# Side-chain replacements in a nanobody designed against a Mur ligase C-terminal domain

Target, a Mur ligase C-terminal domain-containing protein from Pseudomonadota: MTFVNDSKATNVDAAARSLALFPRVRWIVGGQLKDDGISALQSSLDPVVKAYAIGAQAMEVVRDLKGVEVEVCSDMATAVRSAAKESEPGDTVLLAPAAASFDAYGSFEERGEDFVAEVRKATR

Starting nanobody: QVQLQESGGGLVQAGGSLRLSCAASGSNFKIDIVGWYRQAPGKQRELVAVITKTKTNYADSVKGRFTISRDNAKNTVYLQMDSLRPEDTAVYYCNALTKGDDSPLYWGQGTQVTVSS

Modelled complex:
Amino acid sequence: MTFVNDSKATNVDAAARSLALFPRVRWIVGGQLKDDGISALQSSLDPVVKAYAIGAQAMEVVRDLKGVEVEVCSDMATAVRSAAKESEPGDTVLLAPAAASFDAYGSFEERGEDFVAEVRKATR
Amino acid sequence: QVQLQESGGGLVQAGGSLRLSCAASGSNFKIDIVGWYRQAPGKQRELVAVITKTKTNYADSVKGRFTISRDNAKNTVYLQMDSLRPEDTAVYYCNALTKGDDSPLYWGQGTQVTVSS
């Protein structure tokens, strides 16, 4: 399995481009969503095996996405742990949040660093 | 229409326990997912625990101390908070999605929890 940090994907357009790069994605998504939510990503879900919603608006991710399994995770640690445990060969665990990071982090760089740290814990 | 009402907050000494309730009322609904959140002064609201039909998840900061549960007969979700610390001081909110497509996200009004040293 592969882990990809695209924490800089702070909006739906950036996340859509990231999702399109991989054939089988376990998608970590969420944070401070824009007012329109993430319903626009509905047409980008073909590669998504499962979504792992993080952050204060994780329930809005469940509300906005249809036809894909969404697990509400309370934080990055839970999301990475679940995605790593459930991964199959050929899966990509992708952090492409489609959201600003300020609900839990000082910057998207800090969010990306947290993802990397949790990946290191989950792959030991 | 669904309304959520939190109760059970209050003042408690460190090391103590509180049990919060999130009572859902309304007609012709089934709760699907319930989350408990907290917001401390000067901080962003954070998801603390979530319960679905098959799963519970917790933030690492509360794991082992907090337990989320549901009583379908009373249409109520609980957050049992044990070994409380001053940093658990916050307004606690519940929210919920109901079964079916296009459920709005319902929110309660919040209950204050204050943990003193």

The site combines a helix bearing target Met59, Val62 and Arg63 with a strand and loop running from target Val70 to Asp75. The nanobody's CDR1 and CDR3 loops face the helix, while CDR2 lies along the strand. Numbering is sequential along each chain, not an antibody scheme, and residues belong to the binder unless marked as the target's.

All structures and outcomes here are computed predictions, which real binding may not follow. Each design is compared with the working design, the best so far.

## Asparagine 57 to arginine, alanine 96 to glycine

Asn57 in CDR2 hydrogen-bonds to target Glu71 and the target Val72 backbone, and Ala96 in CDR3 grazes target Met59. Scored against the target, the pair gives a large predicted loss in affinity. The model cannot place this binder reliably. Arginine may be too long for the strand contact, or glycine may loosen CDR3.

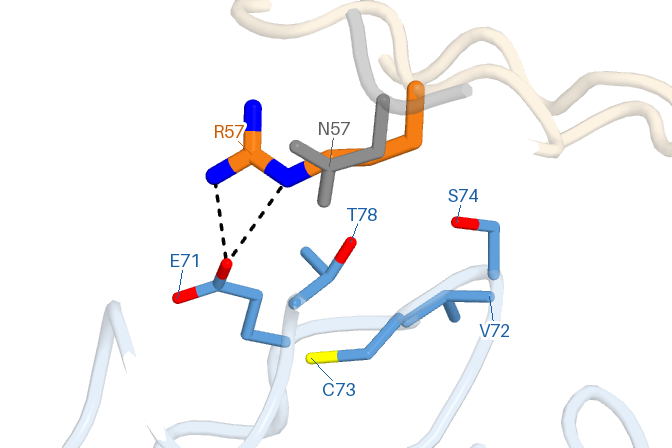
Asparagine 57 to arginine near target Glu71, Val72 and Ser74, with the old side chain gray, the new one orange and target residues blue. Here and below, any dashes link polar atoms that lie close in one sampled model; the description keeps to bonds found in a majority of the models.

## Valine 34 to alanine, leucine 105 to methionine

Val34 in CDR1 brushes target Met59, and Leu105 in CDR3 rests on target Met59 and Glu60. The model expects binding to fall sharply. Both new residues keep those contacts, though Asp60 loses its backbone hydrogen bond to target Asp75. The local contacts do not explain so large a drop.

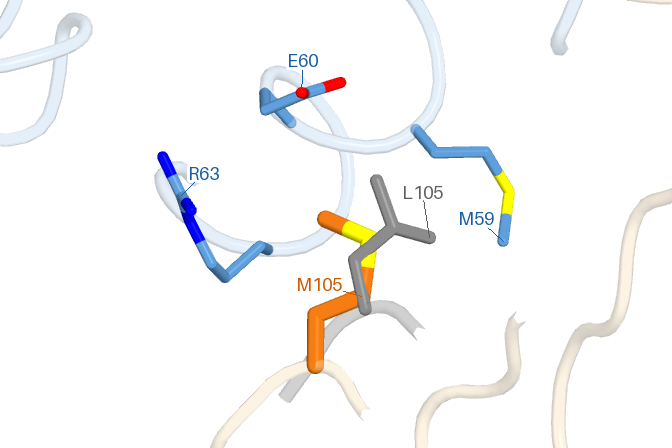
Leucine 105 to methionine beside target Met59, Glu60 and Arg63.

## Leucine 105 to lysine

This replacement alone alters the leucine lying against target Met59 and Glu60. It is flagged for a possible large affinity loss, and no dependable complex emerges. Although lysine could pair with target Glu60, its charge probably suits neither the nonpolar target Met59 nor the nearby target Arg63.

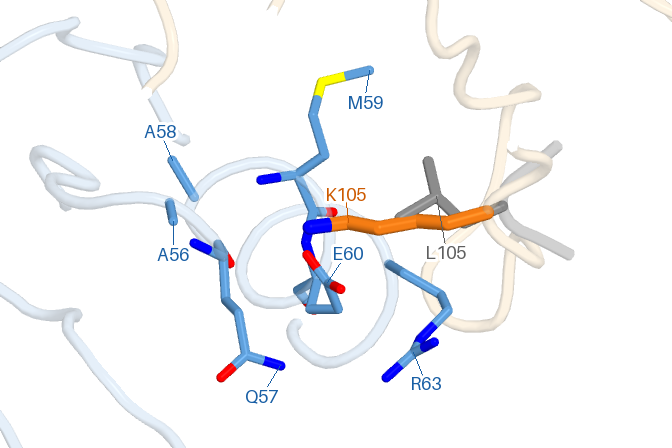
Leucine 105 to lysine, overlaid on the earlier pose near target Met59, Glu60 and Arg63.

## Alanine 96 to valine

Ala96 makes only marginal contact with target Met59. Scoring the variant gives a predicted gain in affinity, and it becomes the working design. Valine's own contact is just as marginal, but Asn57 trades target Glu71 for hydrogen bonds with target Ser74, and Leu97 leaves target Met59. The benefit seems indirect: a β-branched residue may steady the base of CDR3 and reseat the binder.

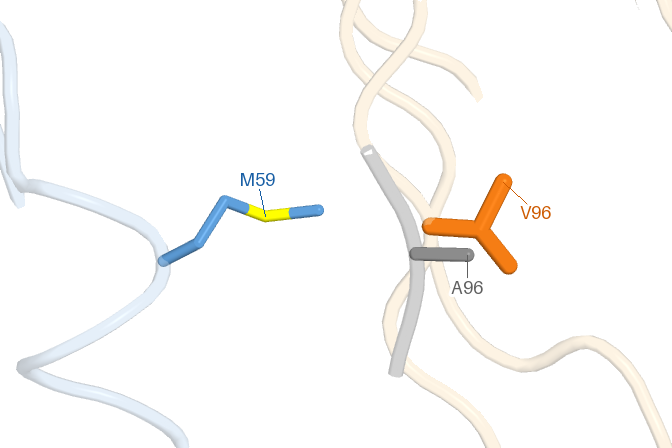
Alanine 96 to valine beside target Met59.

## Glycine 35 to asparagine, serine 103 to alanine

Gly35 in CDR1 just reaches target Met59, while Ser103 in CDR3 skims target Arg63 and Lys66. Binding is expected to fall steeply, with the binding mode left uncertain. Asparagine may crowd the methionine, though its effect cannot be separated from the alanine's.

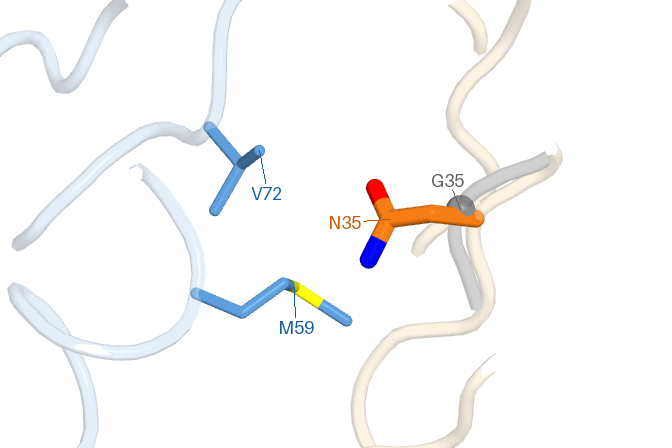
Glycine 35 to asparagine, overlaid on the earlier pose near target Met59 and Val72.

## Leucine 97 to arginine, aspartate 102 to glutamate

In CDR3, Leu97 sits against target Val62, and Asp102 lightly contacts target Arg63 and Lys66. The pair is flagged for a possible severe affinity loss and cannot be positioned with confidence. Arginine is the likelier cause, bringing positive charge to a nonpolar contact beside target Arg63.

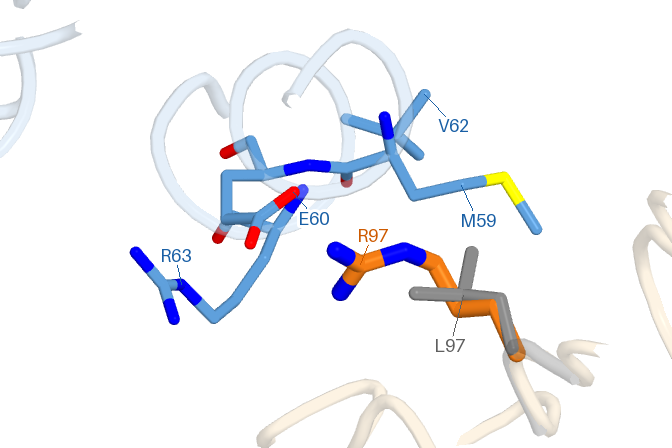
Leucine 97 to arginine, overlaid on the earlier pose near target Met59, Val62 and Arg63.

## Asparagine 57 to leucine, tyrosine 58 to asparagine, alanine 59 to valine, leucine 97 to valine

Asn57 hydrogen-bonds to target Val72 and Ser74, and the Tyr58 backbone to target Thr78. Ala59 grazes target Ser74 and Asp75, and Leu97 meets target Val62. Against the target, the set scores as a large predicted loss, with no trustworthy complex. Leucine cannot make asparagine's side-chain hydrogen bonds, which is one of several possible causes.

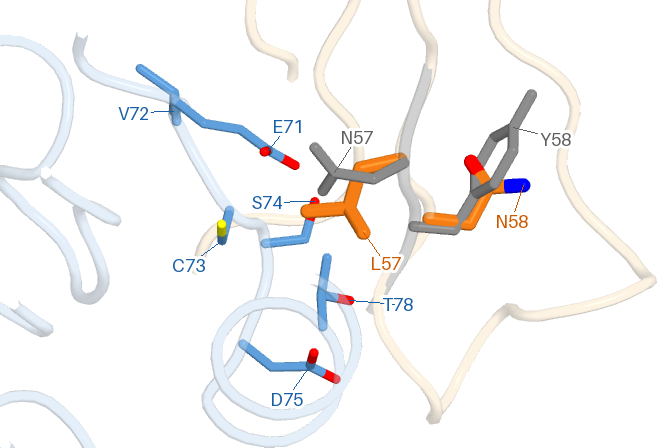
Asparagine 57 to leucine and tyrosine 58 to asparagine, overlaid on the earlier pose near target Val72, Ser74 and Thr78.

## Leucine 97 to glutamine

Leu97 covers target Val62. With glutamine there, the model expects binding to fall sharply and settles on no reliable arrangement. Because this lone replacement is uncharged and similar in size, the result suggests that the position needs nonpolar surface.

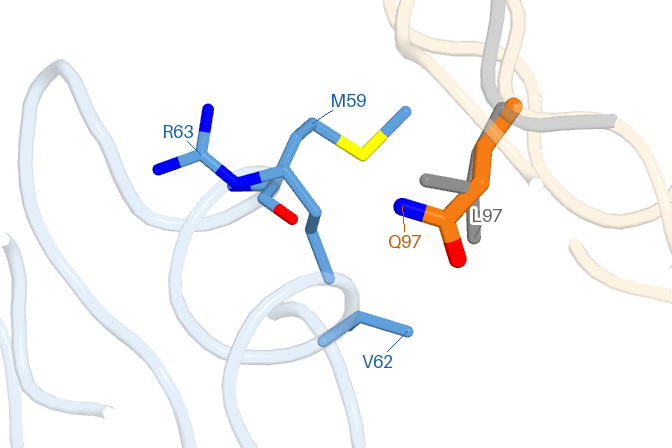
Leucine 97 to glutamine, overlaid on the earlier pose near target Met59, Val62 and Arg63.

## Lysine 53 to arginine, aspartate 102 to glutamate, serine 103 to proline, proline 104 to alanine

Lys53 in CDR2 and Pro104 in CDR3 have no lasting target contact, while Asp102 and Ser103 skim target Arg63 and Lys66. The flag here is a possible large affinity loss. Of the new residues, only Pro103 engages the target, at Arg63. Asn57 slips from target Ser74 back to target Glu71, so a reshaped CDR3 may be shifting the whole binder.

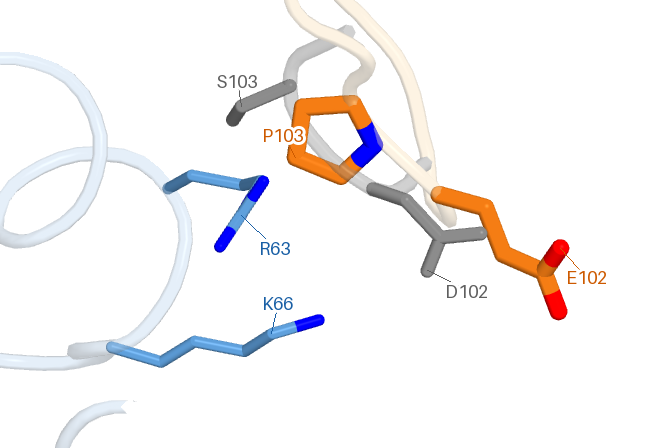
Serine 103 to proline and aspartate 102 to glutamate near target Arg63 and Lys66.

## Valine 34 to proline, valine 50 to isoleucine, valine 96 to isoleucine, leucine 105 to tyrosine

Val34 and Val96 brush target Met59, Val50 in CDR2 contacts target Val72, and Leu105 spans target Met59, Glu60 and Arg63. The variant scores as a large predicted loss, and its placement is unresolved. Proline could disrupt the binder's strand, or the larger side chains could overfill the interface.

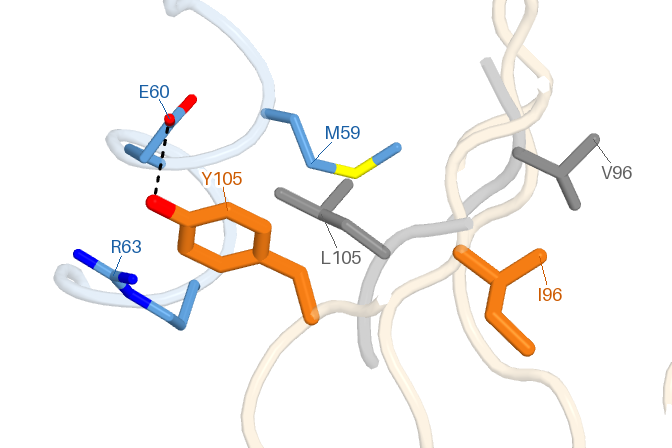
Leucine 105 to tyrosine and valine 96 to isoleucine, overlaid on the earlier pose near target Met59, Glu60 and Arg63.

## Isoleucine 33 to serine

Ile33 in CDR1 nestles among target Met59, Val62 and Val72. The model expects binding to drop heavily. Serine reaches only the methionine, and despite new contacts elsewhere, Lys55 loses its salt bridge to target Glu86 and Asn57 its backbone bond to target Ser74. Isoleucine's nonpolar bulk probably bridges the target's helix and strand.

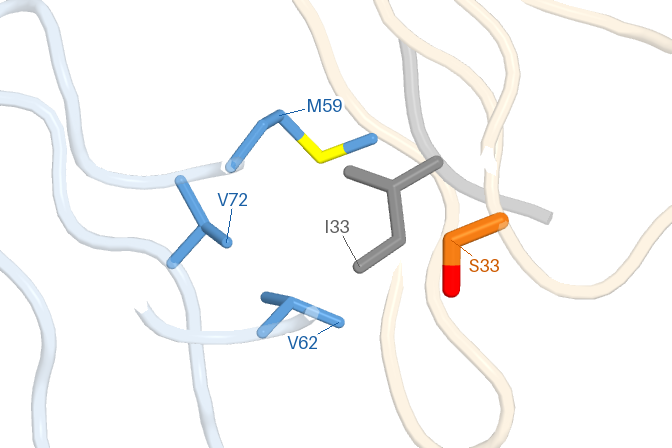
Isoleucine 33 to serine beside target Met59, Val62 and Val72.

## Threonine 52 to glutamine, leucine 105 to isoleucine

Thr52 in CDR2 has no persistent target contact, and Leu105 lies on target Met59, Glu60 and Arg63. The pair is flagged for a possible affinity gain and is carried forward. Gln52 hydrogen-bonds to the backbone of target Val70 and Val72, Ile105 keeps leucine's partners, and Leu97 regains target Met59. Glutamine's longer reach to the strand is a plausible reason, but neither replacement is tested alone.

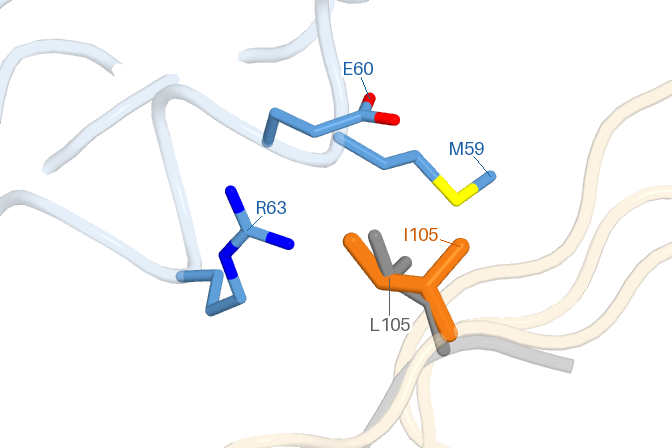
Leucine 105 to isoleucine beside target Met59, Glu60 and Arg63.

## Asparagine 57 to arginine

Asn57 hydrogen-bonds to target Ser74 and the target Val72 backbone, and leans on target Thr78. Scored alone, the replacement gives a large predicted loss. Arginine forms a salt bridge with target Glu71 and a hydrogen bond with target Ser82, but gives up asparagine's bonds. The short amide apparently fits the strand better, and an added ion pair does not compensate.

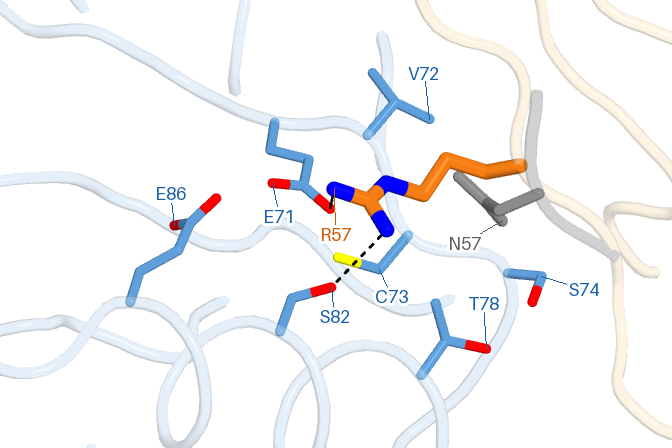
Asparagine 57 to arginine among target Glu71, Val72, Ser74, Thr78 and Ser82.

## Isoleucine 33 to valine, valine 34 to isoleucine, lysine 55 to glycine, valine 96 to alanine

Ile33 contacts target Met59, Val62 and Val72, and Val34 and Val96 graze target Met59. Lys55 in CDR2 pairs with target Glu86 but lies near the like-charged target Lys50. Binding is expected to fall. Val33 misses both target valines, Gly55 and Ala96 lose touch with the target, and Asn57 leaves target Ser74. Thinner packing and the return to alanine may both contribute.

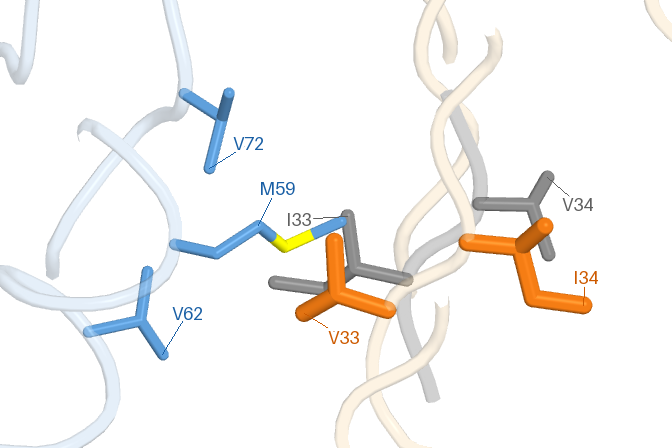
Isoleucine 33 to valine and valine 34 to isoleucine near target Met59, Val62 and Val72.

## Glycine 35 to glutamate, valine 50 to leucine, lysine 55 to glutamine, serine 103 to tyrosine

Gly35 borders target Met59, Val50 meets target Val72, and Lys55 pairs with target Glu86. Ser103 touches target Arg63 and hydrogen-bonds to target Lys66. The set is flagged for a possible large affinity loss and yields no credible complex. Crowding at position 35 would fit the earlier asparagine design, but neither design isolates it.

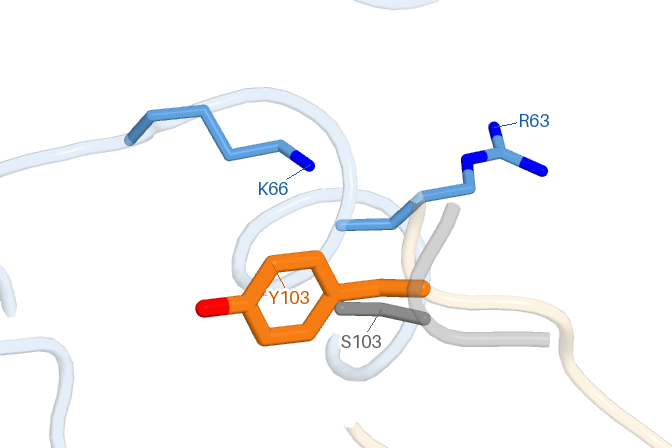
Serine 103 to tyrosine, overlaid on the earlier pose near target Arg63 and Lys66.

## Lysine 55 to proline, asparagine 57 to aspartate

Lys55 forms a salt bridge with target Glu86, and Asn57 binds target Val72 and Ser74. Scoring predicts a large loss in affinity. Proline makes no lasting contact, and aspartate bonds to target Ser74 and Thr78 but not target Val72. Gln52 also releases target Val70. Aspartate's lack of an amide donor, or proline's constraint on the loop, may unseat CDR2.

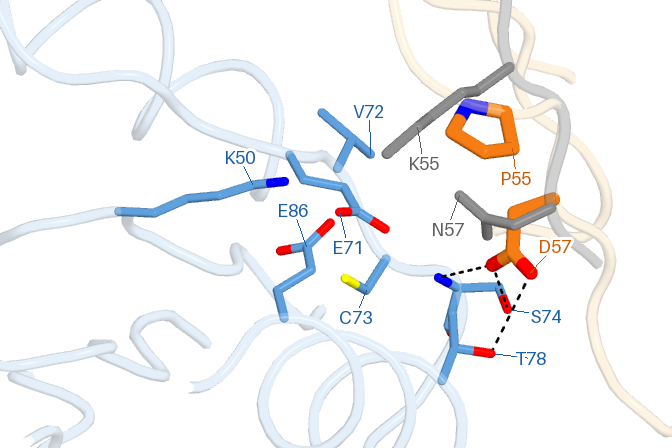
Asparagine 57 to aspartate and lysine 55 to proline near target Lys50, Val72, Ser74, Thr78 and Glu86.

## Isoleucine 31 to leucine, valine 34 to isoleucine, aspartate 101 to glycine, serine 103 to proline

In CDR1, Ile31 has no steady partner and Val34 brushes target Met59. In CDR3, Asp101 grazes target Lys66, and Ser103 contacts target Arg63 and Lys66. The model expects binding to rise, making this the working design. The new residues hardly meet the target, but Pro104 now rests on target Arg63, and framework Tyr37 and Gln44 gain hydrogen bonds to the backbone of target Gly55 and Phe102, respectively. An altered CDR3 shape may be responsible, although Ile34 and Pro103 each also occur in a poorer design.

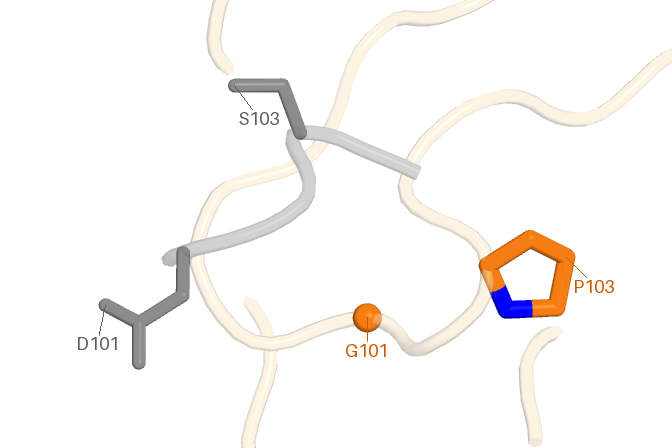
Serine 103 to proline and aspartate 101 to glycine, with the old binder overlaid on the new pose and no target residue close enough to draw.

## The resulting design and the target's preferences

This last design is the best overall, with a confidently modelled interface and far better predicted binding than the start. It carries Leu31, Ile34, Gln52, Val96, Gly101, Pro103 and Ile105.

Final nanobody: QVQLQESGGGLVQAGGSLRLSCAASGSNFKLDIIGWYRQAPGKQRELVAVIQKTKTNYADSVKGRFTISRDNAKNTVYLQMDSLRPEDTAVYYCNVLTKGGDPPIYWGQGTQVTVSS

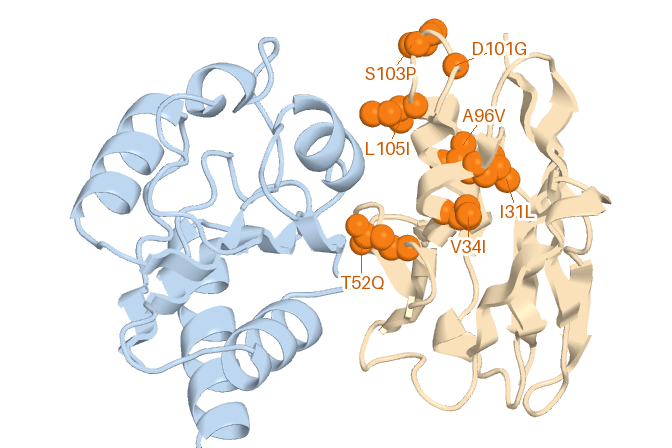
The final complex, with the target pale blue, the binder pale orange and side chains that differ from the start as orange spheres.

The predictions favor aliphatic side chains over the patch formed by target Met59, Val62 and Val72: Ile33, Leu97 and isoleucine or leucine at 105, supported by Val50. Along the target's strand, they favor neutral amides that reach its backbone, namely Asn57 and, less directly tested, Gln52. Valine at 96 appears to help indirectly, and framework Tyr37, Gln44 and Asp60 extend the interface, with Asp60 pairing with target Arg81.

The predictions argue against polar or charged side chains on the nonpolar patch, and against trading the Asn57 hydrogen bonds for a salt bridge. More tentatively, they favor leaving Gly35 small.